Substitutions in a nanobody designed against a sulfurtransferase

The target was a sulfurtransferase: MSLIVEGREIALDKDGFLVDLSDWNEAVAEALARREELELEDEHREVLRLLREFYAEFQLSPATRPLIKYTALKLGPEKGNSMHLNRLFKGTPAKLAAKLAGLPKPSNCL

The starting nanobody, numbered sequentially along its chain, was: EVQLVESGGGLVQPGGSLRLSCAASGFFFIMFEMSWVRQAPGKGLEWVATIDGLTGSIDYVDSVKGRFTISRDNAKKSLYLQMNSLRAEDTAVYYCAKIDQNTGEIESRGQGTLVTVSS

The predicted pose of the binder on its target:
């Protein structure tokens, strides 16, 4: 399947993740969010940027508990908790945040 | 495959000290919270301490605070428990536990190492 962003066709896999991670930019993130019926706001964007930083360092997308802890470390406990992140990402923060950040689907097997 | 191998247990007098070690392999160690849990004779598992690999955050059960120190070496994939001022009630089999990244429950543990505190 695909996504049209500013006249460009962006390939998605069957689960809605980017096929080519280098296709990601802020406009692609907004389009991905709209497909998930989510209006991308600044609180989402700061978490997405944090995940891309995580991926640059560790070469994987974090599972739920590492995501919460890393967010608390970088953005403080008022943002790094399950209530806040579940609210932002419709109850599936690890999966949805990775999708919107243009990162691979999280795995428990790395 | 995930392997967790505990060592350092033994017989020690009350007030003594022991240092437990756990060698971990088969997973990306830094990404996981690691715990020490223990099982006294005829009792269920009791959580003792947890340390997170990413943040370094540490927590202890109240009964061991000030006496036990959990630490980890991410480069060596090793978890440690320094036990000081040991008491008879600390007698147990001690297990190194890998904590599930999603549920916070024990995903796997080793075979354990016996600590006996006795005169």
């Amino acid at each position: 399947m695909s996504l049209i962003v500013e006249g460009r066709e962006i390939a998605l896999d069957k689960d809605g993740f980017l096929v080519d991670l280098s296709d990601w930019n802020e406009a692609v993130a907004e389009a991905l969010a709209r497909r998930e019926e989510l209006e991308l706001e600044d609180e989402h964007r700061e978490v997405l940027r944090l995940l891309r930083e995580f991926y640059a360092e560790f070469q994987l997308s974090p599972a739920t508990r590492p995501l919460i802890k890393y967010t608390a470390l970088k953005l403080g406990p008022e943002k790094g908790n399950s209530m806040h992140l579940n609210r932002l990402f419709k109850g599936t923060p690890a999966k949805l945040a990775a999708k919107l950040a243009g990162l691979p689907k999280p795995s428990n097997c790395l | 495959e995930v392997q967790l191998v505990e060592s350092g247990g033994g017989l020690v007098q009350p007030g003594g000290s022991l240092r437990l070690s756990c060698a971990a392999s088969g997973f990306f160690f830094i990404m996981f919270e690691m715990s020490w849990v223990r099982q006294a004779p005829g009792k269920g598992l009791e959580w003792v301490a947890t340390i997170d690999g990413l943040t370094g955050s540490i927590d202890y059960v109240d009964s061991v605070k000030g006496r036990f120190t959990i630490s980890r070496d991410n480069a060596k994939k090793s978890l440690y428990l320094q036990m000081n001022s040991l008491r008879a009630e600390d007698t147990a089999v001690y297990y190194c536990a890998k904590i599930d990244q999603n549920t916070g429950e024990i995903e796997s543990r080793g075979q354990g190492t016996l600590v006996t505190v006795s005169s």

All structures and changes in binding described here were predicted by a computational model, and none was measured.

The first mutant combined Leu54→Ile in the nanobody's CDR2 with Gln101→Tyr in CDR3. Leu54 had rested against the target's Phe54, Phe58 and Pro66, while Gln101 lay on target Ala63 and Pro66 and shared a main-chain hydrogen bond with Arg65. The pair was predicted to be deleterious. The mutant could not be placed reliably on the target, and the starting design remained the parent.

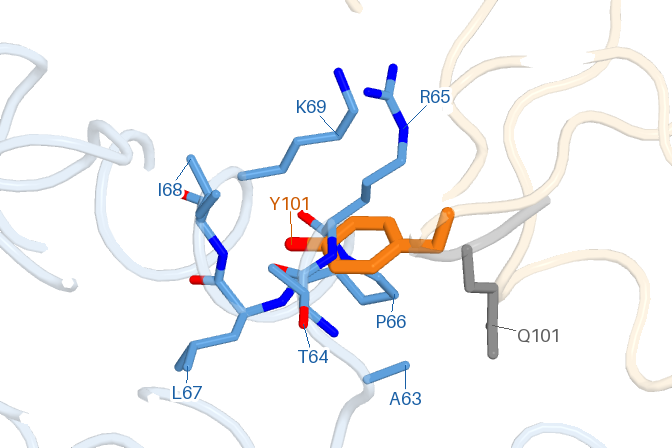
Gln101→Tyr overlaid on the parent's pose near target Ala63, Arg65 and Pro66, with the old side chain gray, the new one orange and target residues blue. The close-ups each come from a single predicted structure, whose polar contacts are dashed; the description keeps to bonds found in a majority of the models.

Next, Gln101→Tyr was paired with Thr103→Ser, at a CDR3 position that only grazed target Arg65. This mutant was predicted to bind more weakly than the parent, and it too lacked a dependable pose.

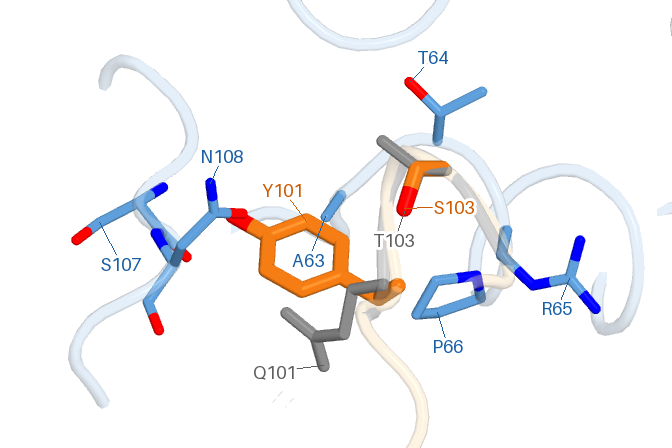
Gln101→Tyr and Thr103→Ser overlaid on the parent's pose, with target Ala63, Arg65, Pro66 and Asn108.

Gln101→Tyr was then made alone, changing only the side chain over target Ala63 and Pro66. It was predicted to be deleterious, with no clear binding mode. Perhaps the starting interface could not accommodate a rigid ring in place of the flexible glutamine.

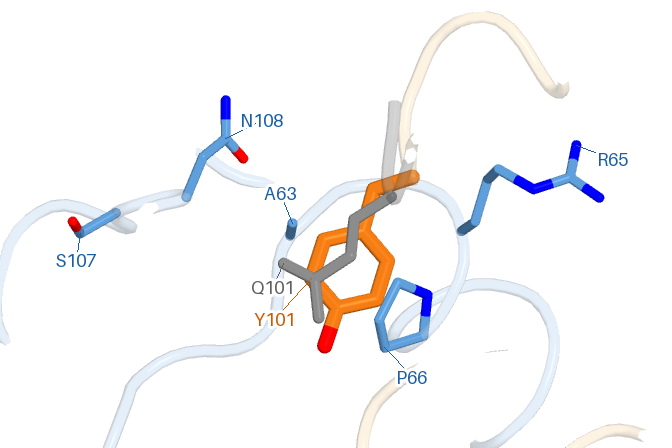
Gln101→Tyr overlaid on the parent's pose beside target Ala63, Pro66 and Ser107.

Leu54→Ile was also tried alone, at the contact with target Phe54, Phe58 and Pro66. Weaker binding was predicted, and the pose was uncertain. Isoleucine is similarly hydrophobic but branches closer to the backbone, so the difficulty in this setting was probably one of shape.

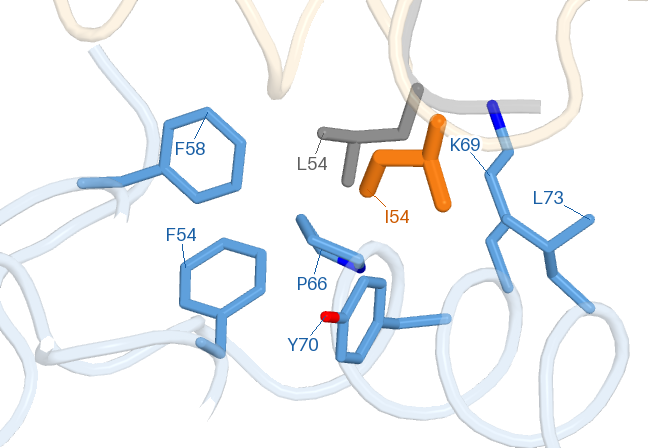
Leu54→Ile among target Phe54, Phe58, Pro66 and Tyr70.

Phe28→Arg replaced a CDR1 ring that leaned on target Leu60, and came with Gln101→Tyr over target Ala63 and Pro66. The combination was predicted to be deleterious. No trustworthy contacts emerged, and the arginine evidently did not rescue the tyrosine.

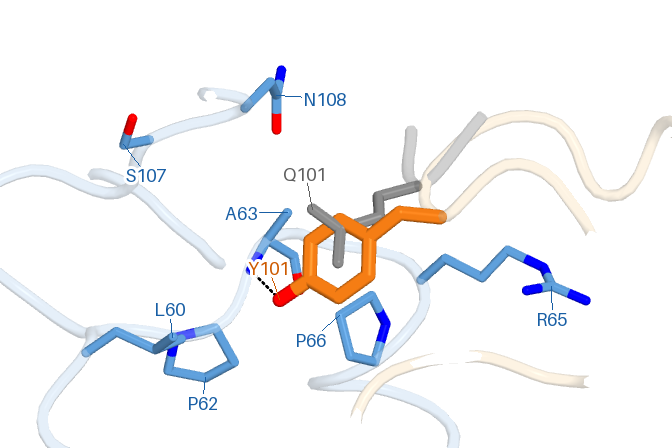
Gln101→Tyr with target Leu60, Ala63, Arg65 and Pro66.

Phe28→Arg was then combined with Leu54→Ile, altering the contacts with target Leu60 and with target Phe54, Phe58 and Pro66. This mutant was predicted to bind more tightly and became the parent. Arg28 lay against target Phe58 and hydrogen-bonded to its backbone. Ile54 kept both phenylalanines and exchanged Pro66 for target Tyr70, while the nanobody's Glu33 lost its packing against target Lys69. Since Ile54 alone had been unfavorable, the arginine made the difference in this pairing, possibly by anchoring CDR1 in a position that suited the isoleucine.

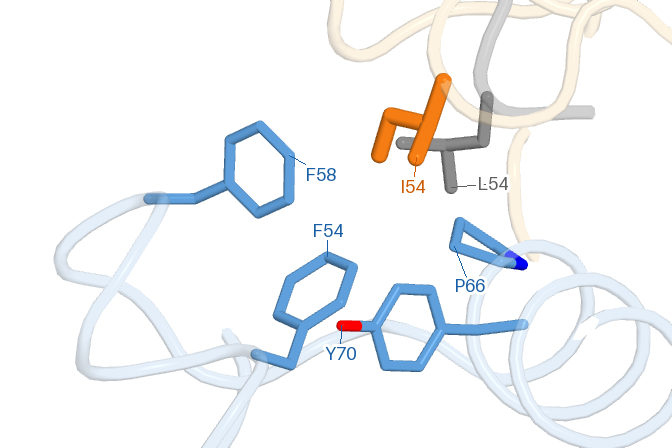
Leu54→Ile beside target Phe54, Phe58, Pro66 and Tyr70.

On this parent, Gln101→Val shortened the side chain lying on target Ala63 and Pro66. The substitution was predicted to be deleterious. Valine retained both contacts and the main-chain bond to target Arg65, and even reached Leu110, so the contacts did not explain the loss.

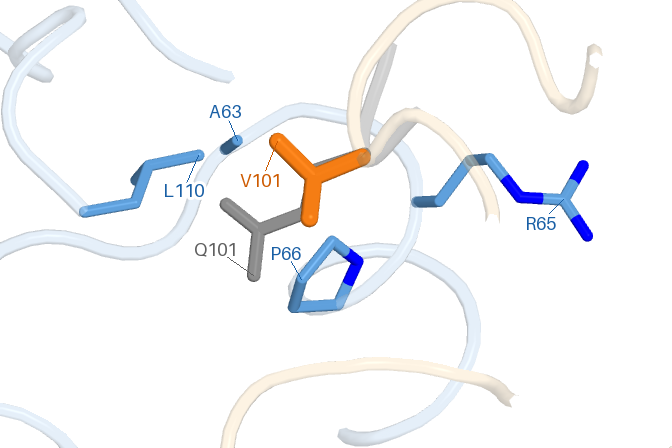
Gln101→Val with target Ala63, Arg65, Pro66 and Leu110.

Thr103→Ser removed a methyl group from the residue that brushed target Arg65. It was predicted to be neutral and was not kept. Serine stayed just as peripheral, which suggested that the methyl mattered little in this parent.

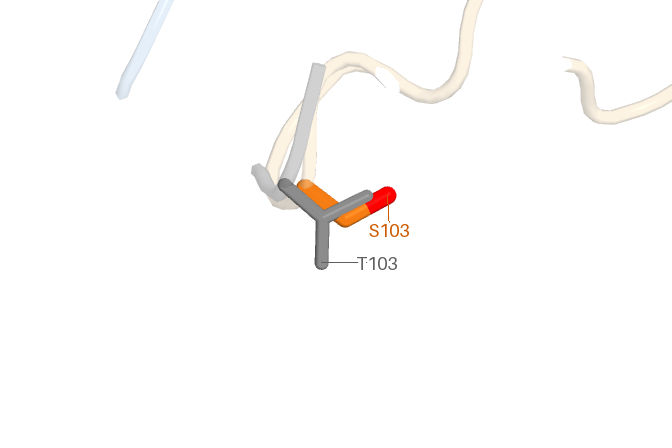
Thr103→Ser, with no target residue near enough to be drawn.

The next mutant carried Ile99→Leu and Gln101→Tyr in CDR3. Ile99 had scarcely reached target Arg65, whereas Gln101 held that residue's backbone and covered Ala63 and Pro66. Together they were predicted to be beneficial, and both were carried forward. Leu99 made no persistent target contact. Tyr101 hydrogen-bonded to the backbone of target Ala63 instead of Arg65, and sat against Ala63, Pro66 and Leu110.

Elsewhere, the nanobody's Met31 gained target Leu110, and its Asn102 gained target Asn108 but lost a hydrogen bond to the Thr64 backbone. Its Asp52 and Ile54 stopped packing against target Lys69 and Tyr70, respectively. Tyrosine had been unfavorable in the starting design, so its fit here probably depended on Leu99, the earlier Arg28 and Ile54, or some combination.

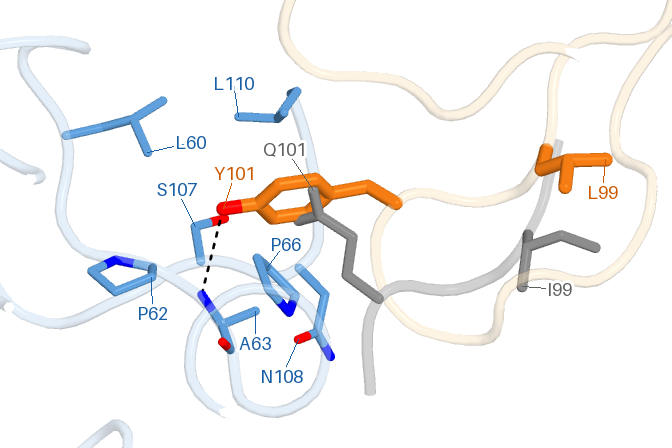
Gln101→Tyr and Ile99→Leu with target Ala63, Pro66, Asn108 and Leu110.

Glu33→Gln and Tyr101→Ile followed. Glu33 in CDR1 had formed salt bridges with target Arg65 and Lys69, and Tyr101 had spanned target Ala63, Pro66 and Leu110. Binding was predicted to be much weaker, with no reliable pose. Neutralizing an acid between two basic residues was a plausible cause, but its effect could not be separated from the loss of the ring.

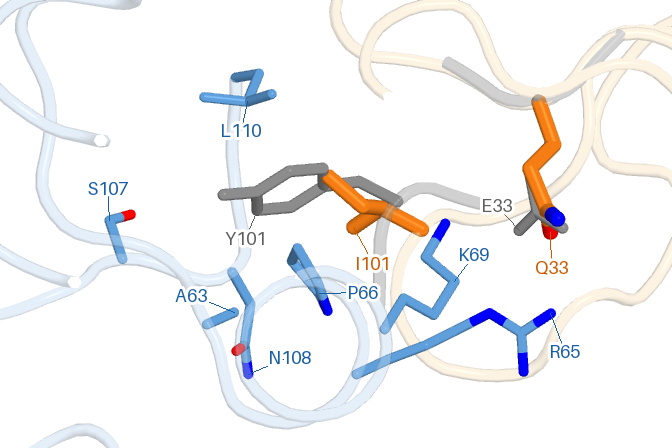
Tyr101→Ile and Glu33→Gln overlaid on the parent's pose, with target Ala63, Arg65, Lys69 and Leu110.

Asn102→Thr and Gly104→Lys changed one CDR3 residue resting on target Asn108 and another that skimmed target Arg65. The pair was predicted to be strongly deleterious, and the complex was poorly defined. Lysine may have brought unwelcome positive charge near Arg65, or either substitution may have distorted the loop, since asparagine and glycine both permit unusual backbone angles.

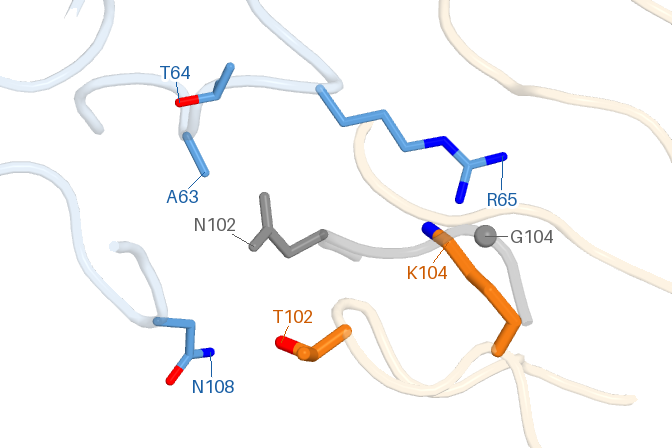
Asn102→Thr and Gly104→Lys near target Ala63, Thr64, Arg65 and Asn108.

Phe32→Tyr added a hydroxyl to a CDR1 ring in contact with target Leu110. The mutant was predicted to bind more weakly. Tyr32 hardly met Leu110, and the nanobody's Asn102 no longer rested on target Asn108. The polar hydroxyl probably displaced the ring from its nonpolar partner.

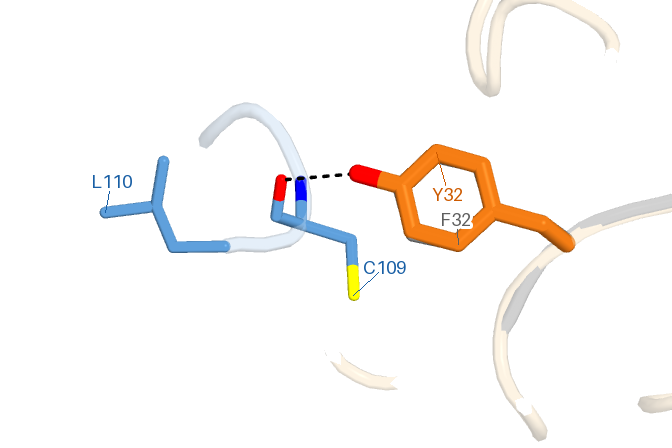
Phe32→Tyr beside target Cys109 and Leu110.

Arg28→Pro was tried with Thr103→Asn. The arginine had bonded to the backbone of target Phe58, while the threonine had only marginal contact with target Arg65. Far weaker binding was predicted, and no pose could be trusted. Proline cannot donate that hydrogen bond and also constrains the backbone, although the asparagine may have contributed.

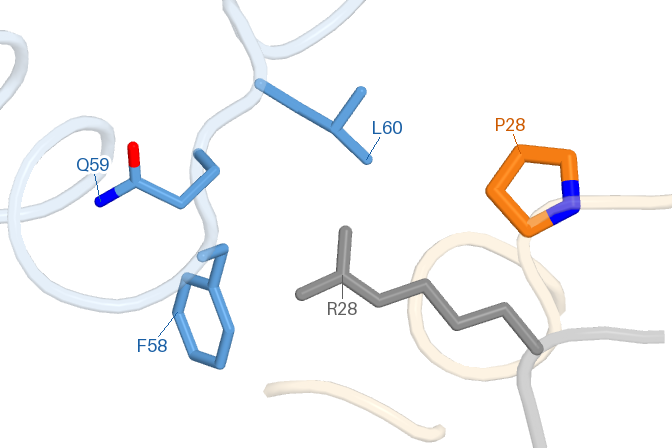
Arg28→Pro near target Phe58, Gln59 and Leu60.

Thr103→Ser, still at the fringe of target Arg65, was revisited in the parent containing Leu99 and Tyr101. This time it was predicted to be beneficial and was kept. Serine itself made no closer contact, but neighboring Asn102 now settled against target Ala63. Given the earlier neutral result, the gain was probably indirect and specific to the altered CDR3.

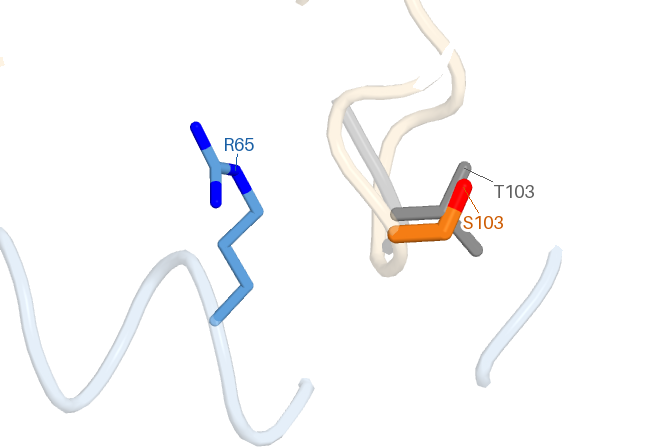
Thr103→Ser beside target Arg65.

Asn102→Phe and Ser103→Trp put two aromatic rings into the new parent's CDR3. Asn102 had touched target Ala63 and Asn108, with hydrogen bonds to Asn108 and the backbone of Thr64 and Arg65, while Ser103 lay at the edge of Arg65. The mutant was predicted to bind far more weakly and had no convincing placement. Phenylalanine's side chain cannot make such bonds, and either ring may have crowded the loop.

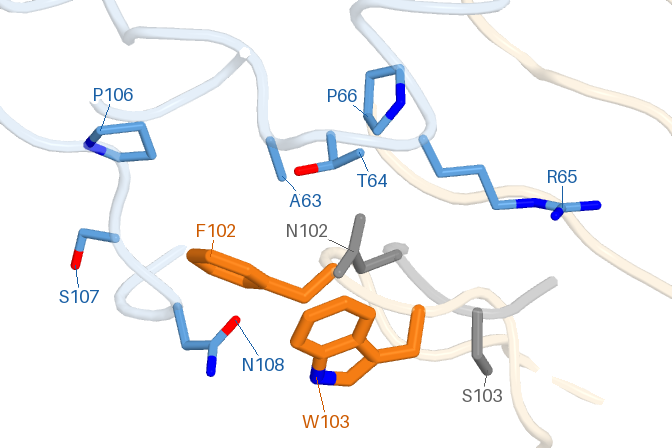
Asn102→Phe and Ser103→Trp with target Ala63, Thr64, Arg65 and Asn108.

Glu33→Asp shortened the acid bridging target Arg65 and Lys69, while Gly104→Asn added a side chain where the loop passed lightly by Arg65. The combination was predicted to be strongly deleterious, leaving the pose unresolved. Because the charge was preserved, reduced reach or the loss of glycine's flexibility seemed the likelier explanation.

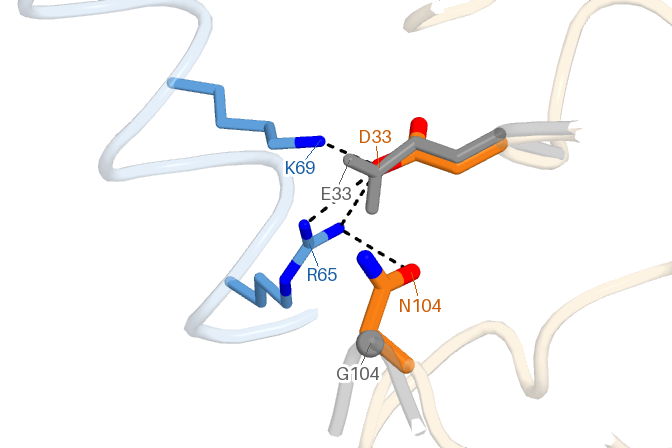
Glu33→Asp and Gly104→Asn with target Arg65 and Lys69.

Ile54→Tyr accompanied the reversion Tyr101→Gln. Ile54 had nestled against target Phe54 and Phe58, and Tyr101 against target Ala63, Pro66 and Leu110. Predicted binding fell sharply, with no dependable structure to inspect. Tyrosine may have been too large at position 54, and glutamine may no longer have suited the remodelled CDR3.

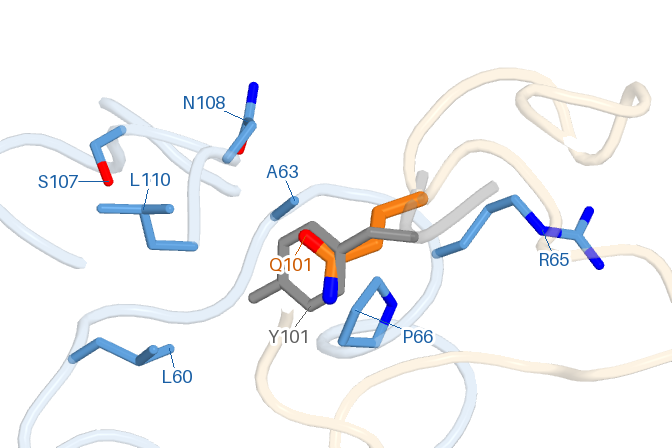
Tyr101→Gln with target Ala63, Arg65, Pro66 and Leu110.

Thr55→Trp enlarged a CDR2 residue lying on target Lys69 and Leu73, and Tyr101→Ile replaced the ring over target Ala63, Pro66 and Leu110. This pair was predicted to be highly deleterious, and its binding mode was uncertain. Both mutants containing Ile101 had fared badly, but neither isolated it, and tryptophan's bulk could also have been responsible.

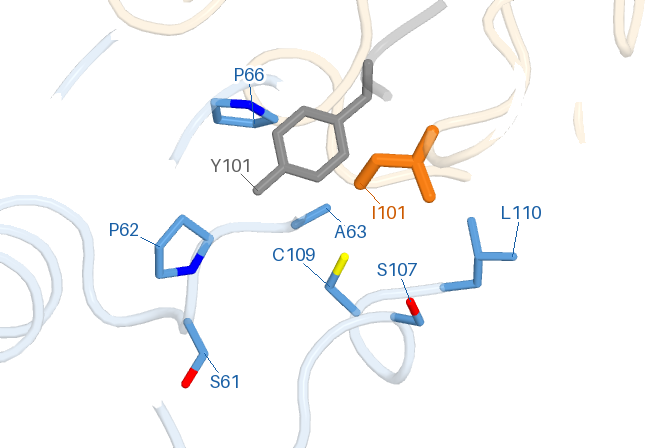
Tyr101→Ile near target Pro62, Ala63, Pro66 and Leu110.

The best design carried Phe28→Arg, Leu54→Ile, Ile99→Leu, Gln101→Tyr and Thr103→Ser. It was predicted to bind much more tightly than the starting nanobody, through a confidently modelled interface.

Its sequence was: EVQLVESGGGLVQPGGSLRLSCAASGFRFIMFEMSWVRQAPGKGLEWVATIDGITGSIDYVDSVKGRFTISRDNAKKSLYLQMNSLRAEDTAVYYCAKLDYNSGEIESRGQGTLVTVSS

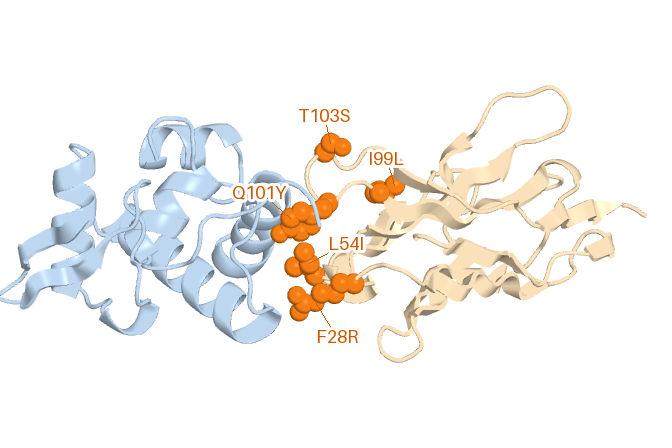
The final complex, with the target pale blue, the nanobody pale orange and side chains that differ from the start shown as orange spheres.

Against this target, the predictions favored hydrophobic side chains on two patches. The nanobody's Ile30, Met31 and Ile54 covered the patch formed by target Phe54 and Phe58, with Arg28 donating a hydrogen bond to the backbone there. Met31, Phe32 and Tyr101 gathered around target Leu110, and the tyrosine extended over Ala63 and Pro66. The polar surface was matched by acids, Glu33 for target Arg65 and Lys69 and Asp52 for Lys69, and by the small amide of Asn102, which bonded to target Asn108 and the backbone of Thr64 and Arg65. Small residues remained at nanobody positions 55, 103 and 104.

The predictions disfavored a hydroxyl on the nanobody's Phe32 and, on the evidence of double mutants only, changes to Glu33, Asn102 or Gly104, proline at 28, isoleucine at 101 and large rings at 54, 55 or 103. They also favored combinations: Ile54, Tyr101 and Ser103 were each predicted to be deleterious or neutral alone in an earlier parent, yet all belonged to the best design.